# Designing a nanobody against the sulfur carrier protein ThiS

ThiS is a small bacterial protein that carries sulfur for thiamine biosynthesis.

Target sequence: MKITLNGEPYETPGPLTVSALLARLEIDTRRVAVEHNLTVLKRATFETVEVREGDQVEIVNFVGGGSA

Starting nanobody: QVQLQESGGGLVQAGGSLRLSCTVSGRTFNVLTMGWFRQAAGKGREFVAAMNWIGGKTYHTDSVKGRFTISKDSAKNTMYLQMNSLKPEDTAVYYCAHSGSLSGVPRESEYDNWGQGTQVTVSS

Here is the predicted structure of the unmutated complex.
């Protein structure tokens, strides 16, 4: 499966949830916001929203309250 | 914008150790990967190590594997490069940089901002 992740090609064995994608990337889910196909996801939906072939995913560094 | 400040360089005997620091400040939305590069006099800039800033995955070039360790302190917004068993060929200006790329090790052209550099000199 091929997607666009932060503007770059990214391949996985198949469809996976946003939470599984973040785990695969070894990302701390508490430090990021995620856009899936231009929609900002609520953190509660990370375990249910699936990433599929051709999707666009944007992951940004986002922790409330500054850059500490 | 993002500001990067290196520190910790200096003169050290071969076999010695140094720890470099890189403090990150400013608007950090696109600070997703952090890296260390170095440039010896008369040479091109070369990759040393990188880490996934919003996680924990790290990468090192083969020539420093087992001797250098990249790490971070998220509470202090600081990346470190622990350099052990230093050799004269490690002498260079060391730079930190950040990137919005998550695809493995970003190419040098994919880094958005660079620090001013800190000199490391290893004497025999």
């Amino acid at each position: 499966m091929k997607i666009t992740l932060n503007g770059e090609p990214y391949e996985t064995p198949g469809p996976l949830t946003v939470s599984a994608l973040l785990a695969r990337l070894e990302i701390d889910t508490r430090r990021v916001a995620v856009e899936h196909n231009l929609t900002v996801l609520k953190r509660a939906t990370f375990e249910t929203v699936e990433v599929r072939e051709g999707d666009q995913v944007e992951i940004v560094n986002f922790v409330g309250g500054g850059s500490a | 914008q993002v500001q990067l400040q290196e520190s910790g360089g200096g003169l050290v005997q071969a076999g010695g150790s140094l720890r470099l620091s890189c403090t990150v400040s400013g608007r950090t939305f696109n600070v997703l990967t952090m890296g260390w590069f170095r440039q010896a006099a008369g040479k091109g800039r070369e990759f040393v190590a990188a880490m996934n800033w919003i996680g924990g995955k790290t990468y090192h070039t083969d020539s420093v594997k087992g001797r250098f360790t990249i790490s971070k302190d998220s509470a202090k917004n600081t990346m470190y490069l622990q350099m052990n068993s230093l050799k004269p060929e490690d002498t260079a200006v060391y730079y930190c940089a950040h990137s919005g790329s998550l695809s493995g090790v970003p190419r040098e052209s994919e880094y958005d901002n660079w620090g001013q550099g800190t000199q490391v000199t290893v004497s025999s």

The site on ThiS took in the region from Leu5 to Tyr10, the stretch from Leu25 to Val32, and the strand from Glu58 to Asn61. Among the nanobody's binding loops, CDR1 began with backbone hydrogen bonds to target Asn61, CDR2 lay along target residues 25 to 32, and CDR3 touched target Ile59. Residues are numbered sequentially along each chain, not by an antibody scheme.

All structures and binding effects here were computed, not measured, and may be mistaken. Each variant was compared with its parent, the best design up to that point. Mutated positions always belong to the nanobody.

## Thr28 to Ser, Phe29 to Ile, Gly55 to Asp and Glu110 to Asp

Computed binding went down with these four mutations. In the parent, Thr28 and Phe29 held target Asn61 through backbone hydrogen bonds, Gly55 grazed target residues 26 to 28, and Glu110 sat near the like-charged target Glu8. The variant had no reliable pose, and no single mutation could be blamed.

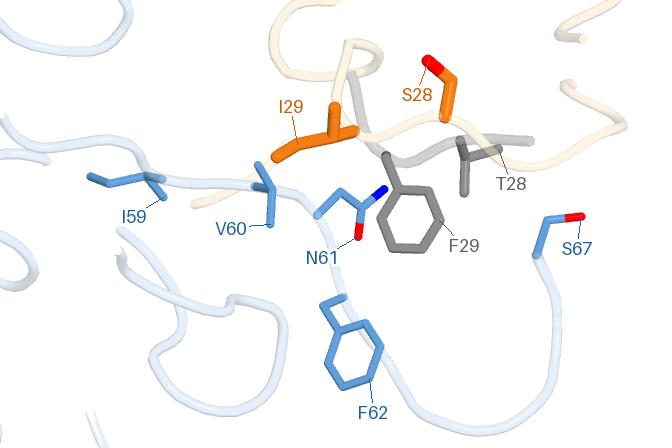
Phe29 to Ile and Thr28 to Ser, overlaid on the parent's pose near target Asn61 and Phe62, with old side chains gray, new ones orange and target residues blue. Each close-up shows one of several predicted models, with close polar atoms joined by dashes; the discussion ignores those that don't recur across predictions.

## Phe29 to Ile

Alone, Phe29 to Ile was predicted to be harmful. The phenylalanine had rested against target Phe62 while its backbone paired with Asn61. With isoleucine the model found no convincing complex, perhaps because a branched side chain supported the loop less well than a flat ring.

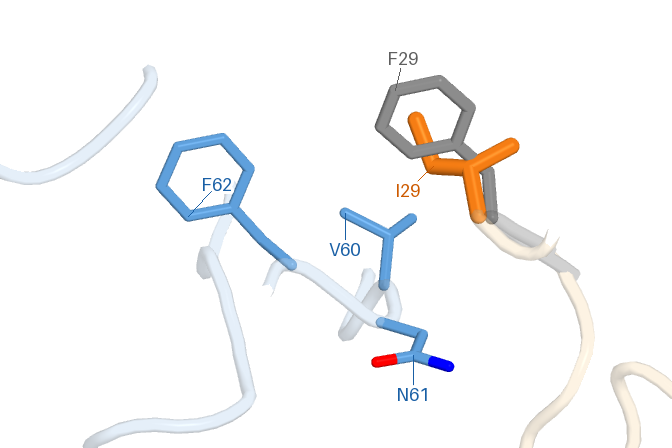
Phe29 to Ile beside target Val60, Asn61 and Phe62.

## Thr28 to Ser

The Ser28 variant was predicted to bind more weakly, and its placement was uncertain. Serine keeps threonine's hydroxyl and lacks only a methyl group, so the parent's backbone hydrogen bond to target Asn61 did not readily explain the loss.

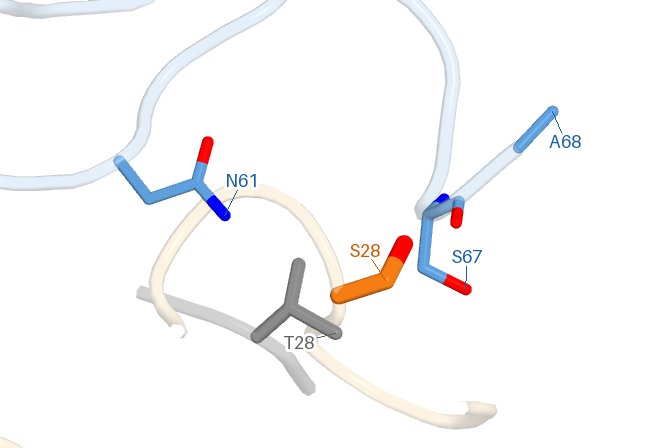
Thr28 to Ser, overlaid on the parent's pose near target Asn61, Ser67 and Ala68.

## Gly26 to His

Histidine at position 26 lowered computed binding. Gly26 had no stable contact with ThiS, and the variant gave no dependable pose. Glycine permits backbone angles that other residues resist, so the cost may have lain in the shape of CDR1.

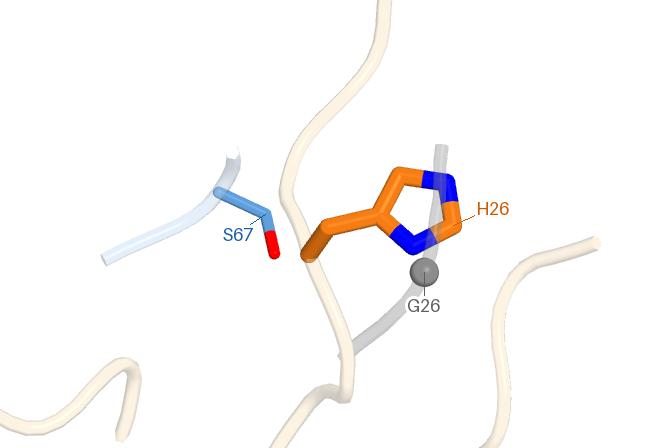
Gly26 to His, overlaid on the parent's pose near target Ser67.

## Leu102 to Val

Leu102 to Val left computed binding about level. The shorter side chain traded target Ile59 for Leu5, while Gly100 gained a backbone hydrogen bond to target Asn6 and Ser103 settled against target Tyr10. The new contacts brought no net benefit, and the parent was retained.

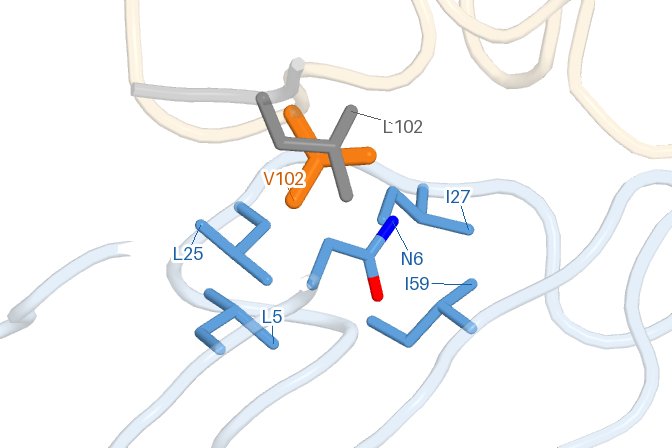
Leu102 to Val among target Leu5, Leu25, Ile27 and Ile59.

## Gly55 to Ser

Gly55 to Ser was predicted to be harmful. The glycine had only brushed target Glu26, Ile27 and Asp28, and the serine variant could not be placed reliably. This CDR2 turn may have needed glycine's flexibility or its lack of bulk.

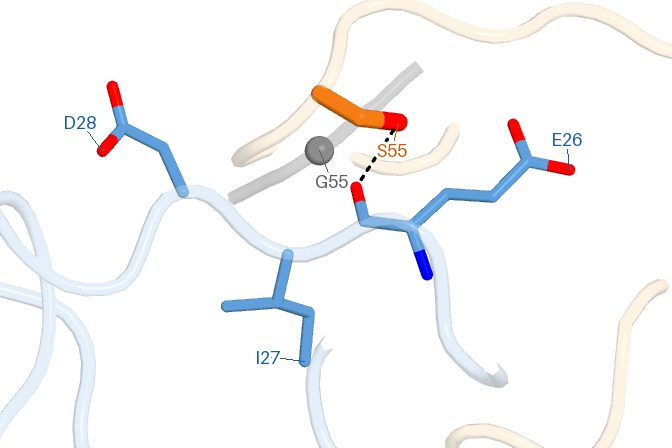
Gly55 to Ser beside target Glu26, Ile27 and Asp28.

## Gly26 to Tyr, Phe29 to His, Gly55 to Leu and Gly56 to Asn

Together these mutations reduced computed binding and left no trustworthy pose. They replaced the ring that touched target Phe62 and removed three glycines, including the pair beside target Glu26. Stiffer or more crowded loops were a plausible cause, but the effects could not be separated.

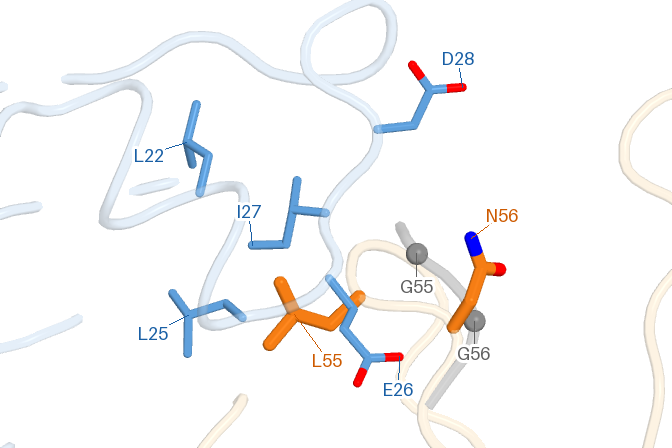
Gly55 to Leu and Gly56 to Asn, overlaid on the parent's pose near target Leu25, Glu26, Ile27 and Asp28.

## Gly100 to Arg

With Gly100 to Arg, computed binding went up, and this variant became the parent. A glancing contact with target Asn6 became a backbone hydrogen bond. Nearby, Ser101 and Ser103 gained hydrogen bonds to target Glu8, and Leu102 reached target Ile27. The benefit seemed to come from reseating CDR3, since the arginine showed no salt bridge in this model.

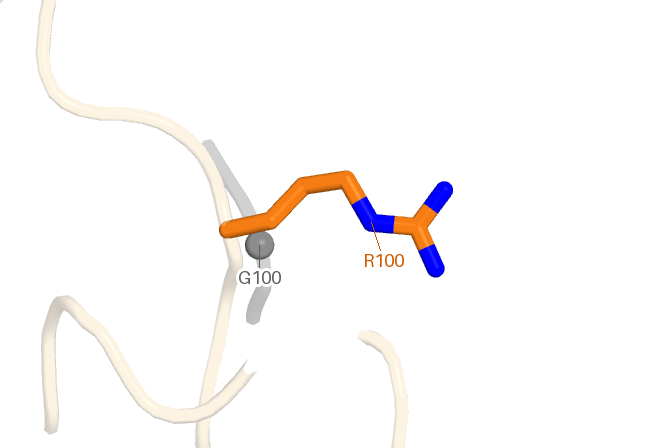
Gly100 to Arg, with no target residue near enough to be drawn.

## Leu102 to Val, with Arg100 present

In this background, the Val102 variant was predicted to bind more tightly, and it was carried forward. Valine kept the contact with target Ile27 and again exchanged Ile59 for Leu5. Ser103 gave up its hydrogen bond to target Glu8 and lay against Tyr10. The smaller hydrophobic side chain apparently suited the reseated loop, showing how a mutation's value can depend on its neighbors.

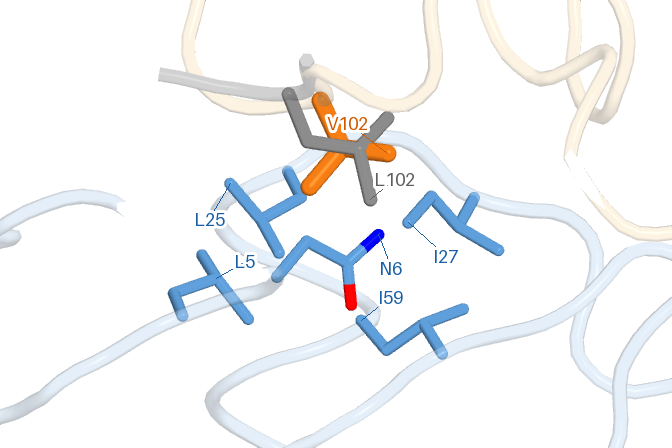
Leu102 to Val in the Arg100 background, near target Leu5, Ile27 and Ile59.

## Asn30 to Ser, Ile54 to Ala, Gly55 to His and Ser103 to Gly

Computed binding fell sharply for this combination, and no credible pose emerged. Ile54 had nestled against target Ile27, Val32 and Asn61, a surface alanine would struggle to cover. However, the variant also replaced Gly55 and removed the side chain touching target Tyr10, so the cause remained unresolved.

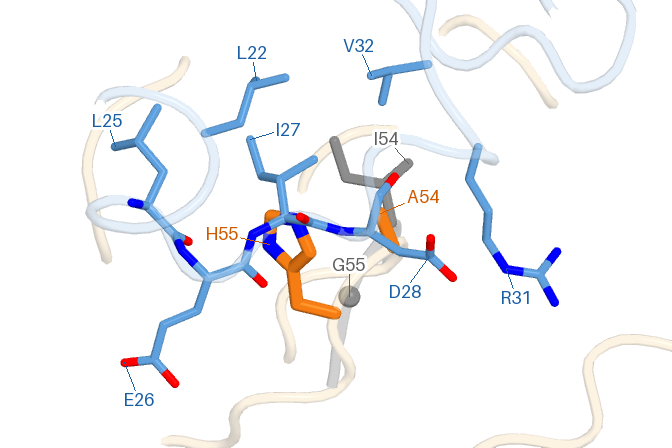
Ile54 to Ala and Gly55 to His, overlaid on the parent's pose near target Glu26, Ile27, Asp28 and Val32.

## Leu32 to Met

Leu32 to Met was predicted to be very harmful. Methionine kept leucine's contacts with target Val60 and Asn61 and added Ile59. But Val31 lost its backbone hydrogen bond to target Asn61, and Asn52 lost its bond to the backbone of target Glu26. The longer side chain may have pushed both loops out of position.

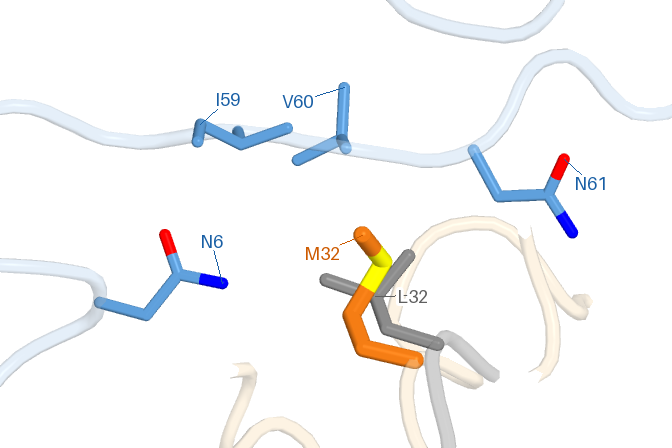
Leu32 to Met against target Ile59, Val60 and Asn61.

## Ile54 to Val, Lys57 to Thr, Ser103 to Thr and Glu110 to Arg

This variant was predicted to bind far more tightly and became the new parent. Val54 kept isoleucine's contacts, including the backbone pairing with target Asp28, and added target Arg31. Thr57 replaced a salt bridge to target Glu26 with a hydrogen bond, and Thr103 stayed against target Tyr10.

At position 110, an acid facing target Glu8 gave way to an arginine that formed a salt bridge with it. Turning repulsion into attraction was an appealing explanation, but the gain belonged to the four mutations jointly.

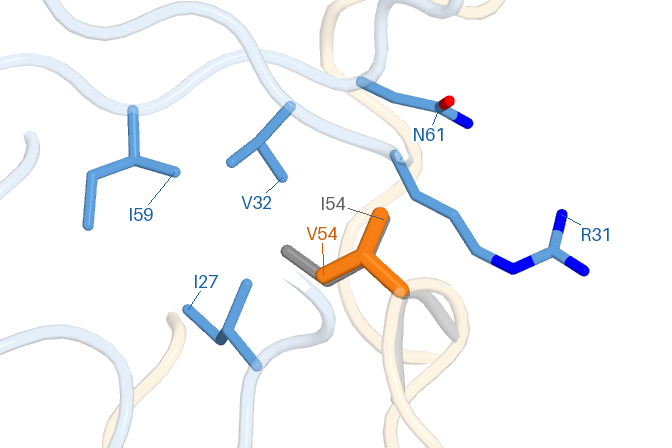
Ile54 to Val among target Ile27, Arg31, Val32 and Asn61.

## Ser101 to Gly

Ser101 to Gly was predicted to be harmless, though no improvement, so serine stayed. Its hydrogen bond to target Glu8 disappeared, while Phe29 gained contact with target Phe62, Leu32 with target Ile59, and Arg110 with the backbone of target Asn6. These adjustments may have offset the loss.

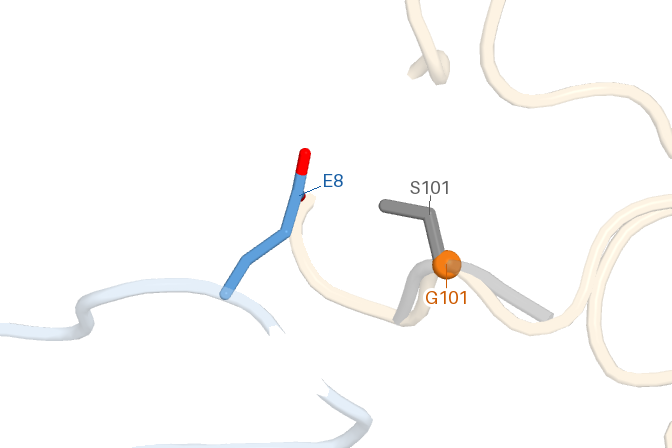
Ser101 to Gly beside target Glu8.

## Val54 to Ile

Restoring isoleucine at position 54 sent computed binding down. The contact with target Arg31 was lost, and Thr57 no longer lay snugly against target Glu26. This isolated one of the four earlier mutations: in this parent, valine was preferred, probably because one extra carbon disturbed the seating of CDR2.

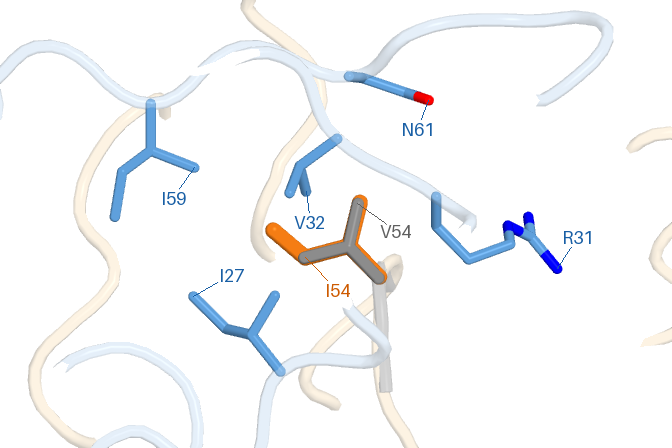
Val54 to Ile near target Ile27, Arg31 and Val32.

## Val102 to Tyr

The Tyr102 variant was predicted to bind much more weakly and had no dependable pose. Valine had fitted among target Leu5, Leu25 and Ile27. A large ring with a polar tip was probably too much for this hydrophobic patch.

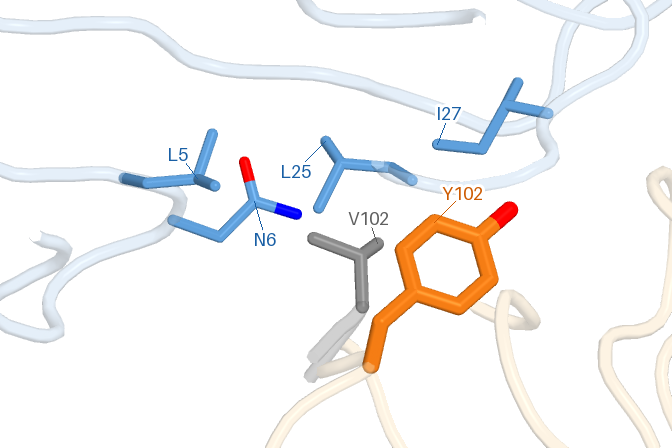
Val102 to Tyr, overlaid on the parent's pose near target Leu5, Leu25 and Ile27.

## Phe29 to Leu, Leu32 to Ser, Thr57 to His and Arg100 to Thr

Computed binding dropped steeply with these mutations, and the complex could not be modelled with confidence. All three loops were altered where they met ThiS: positions 29 and 32 at target Asn61, position 57 at target Glu26, and position 100 at target Asn6. In this parent, Arg100 also formed a salt bridge with target Glu58, which threonine could not supply. Any of the changes could have contributed.

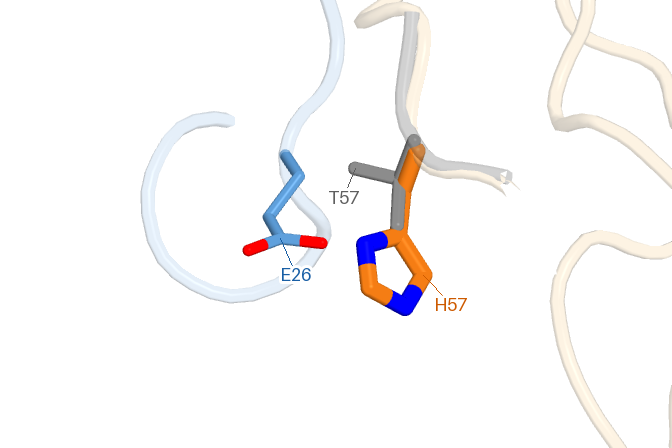
Thr57 to His, overlaid on the parent's pose beside target Glu26.

## Leu32 to Gly

Leu32 to Gly was predicted to be severely harmful, leaving no reliable pose. It removed the side chain that covered target Val60 and Asn61. Taken with the methionine result, this suggested that the position needed both leucine's bulk and its shape.

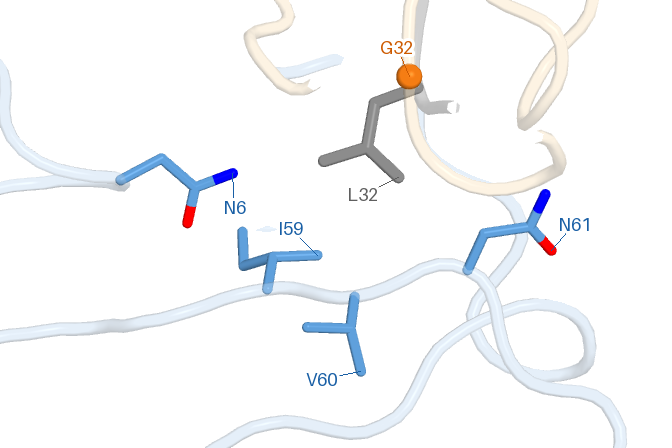
Leu32 to Gly, overlaid on the parent's pose near target Ile59, Val60 and Asn61.

## Phe29 to Tyr

Computed binding was essentially unchanged by Phe29 to Tyr, and the parent was kept. The backbone pairing with target Asn61 survived, and the hydroxyl gained no partner. Given the earlier isoleucine result, the aromatic ring may have been the feature that mattered.

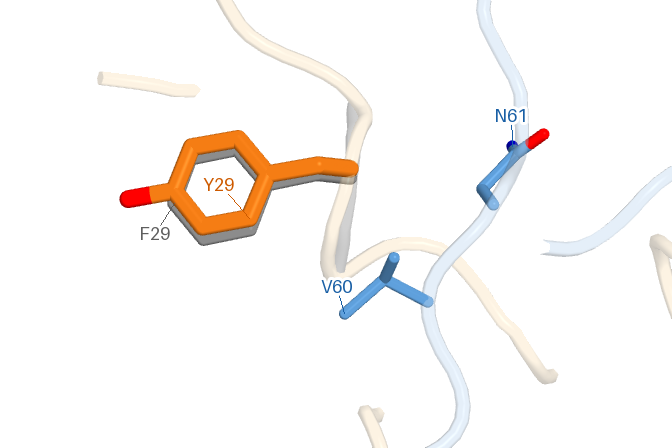
Phe29 to Tyr beside target Val60 and Asn61.

## Val54 to Leu

With leucine at position 54, the nanobody was predicted to bind more weakly. Leucine kept the contacts with target Ile27, Asp28, Arg31 and Asn61 but lost Val32. Like isoleucine, it seemed slightly too large to sit as valine did.

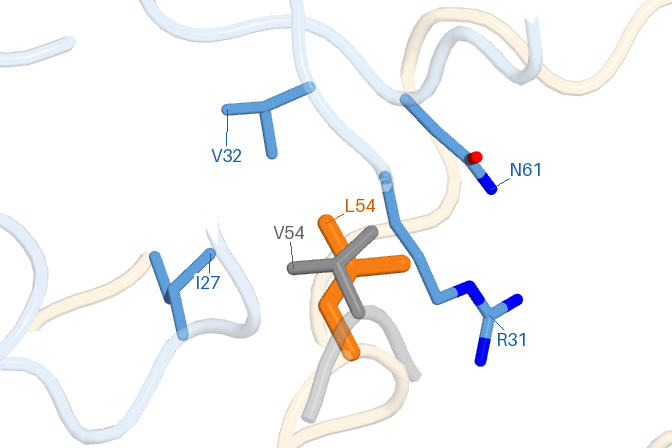
Val54 to Leu among target Ile27, Arg31, Val32 and Asn61.

## The resulting design

The best design carried Ile54 to Val, Lys57 to Thr, Gly100 to Arg, Leu102 to Val, Ser103 to Thr and Glu110 to Arg. It was predicted to bind far more tightly than the starting nanobody, with a confidently modelled interface.

Final sequence: QVQLQESGGGLVQAGGSLRLSCTVSGRTFNVLTMGWFRQAAGKGREFVAAMNWVGGTTYHTDSVKGRFTISKDSAKNTMYLQMNSLKPEDTAVYYCAHSRSVTGVPRESRYDNWGQGTQVTVSS

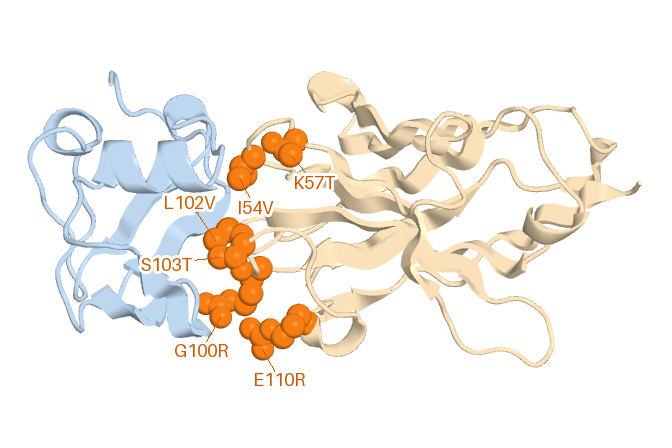
The final complex, with ThiS pale blue, the nanobody pale orange and the side chains that differ from the start as orange spheres.

## What ThiS wants from a binder

The predictions favored a CDR1 that presented its backbone to target Asn61, with threonine at 28, phenylalanine or tyrosine at 29, and leucine at 32. They also favored compact hydrophobic side chains: Val54 against target Ile27, Arg31 and Val32, and, once Arg100 was present, Val102 against target Leu5, Leu25 and Ile27.

Around this core, the best model placed Arg100 at target Asn6 and Glu58, Arg110 at target Glu8, Thr57 at target Glu26 and Thr103 on target Tyr10. Positive charge appeared to suit the acidic surface facing CDR3, although the mutations at 57, 103 and 110 were supported only as part of a group.

The predictions argued against side chains larger than valine at 54 or 102, against lengthening or removing the side chain at 32, and against replacing Gly26 or Gly55, however little those glycines touched the target.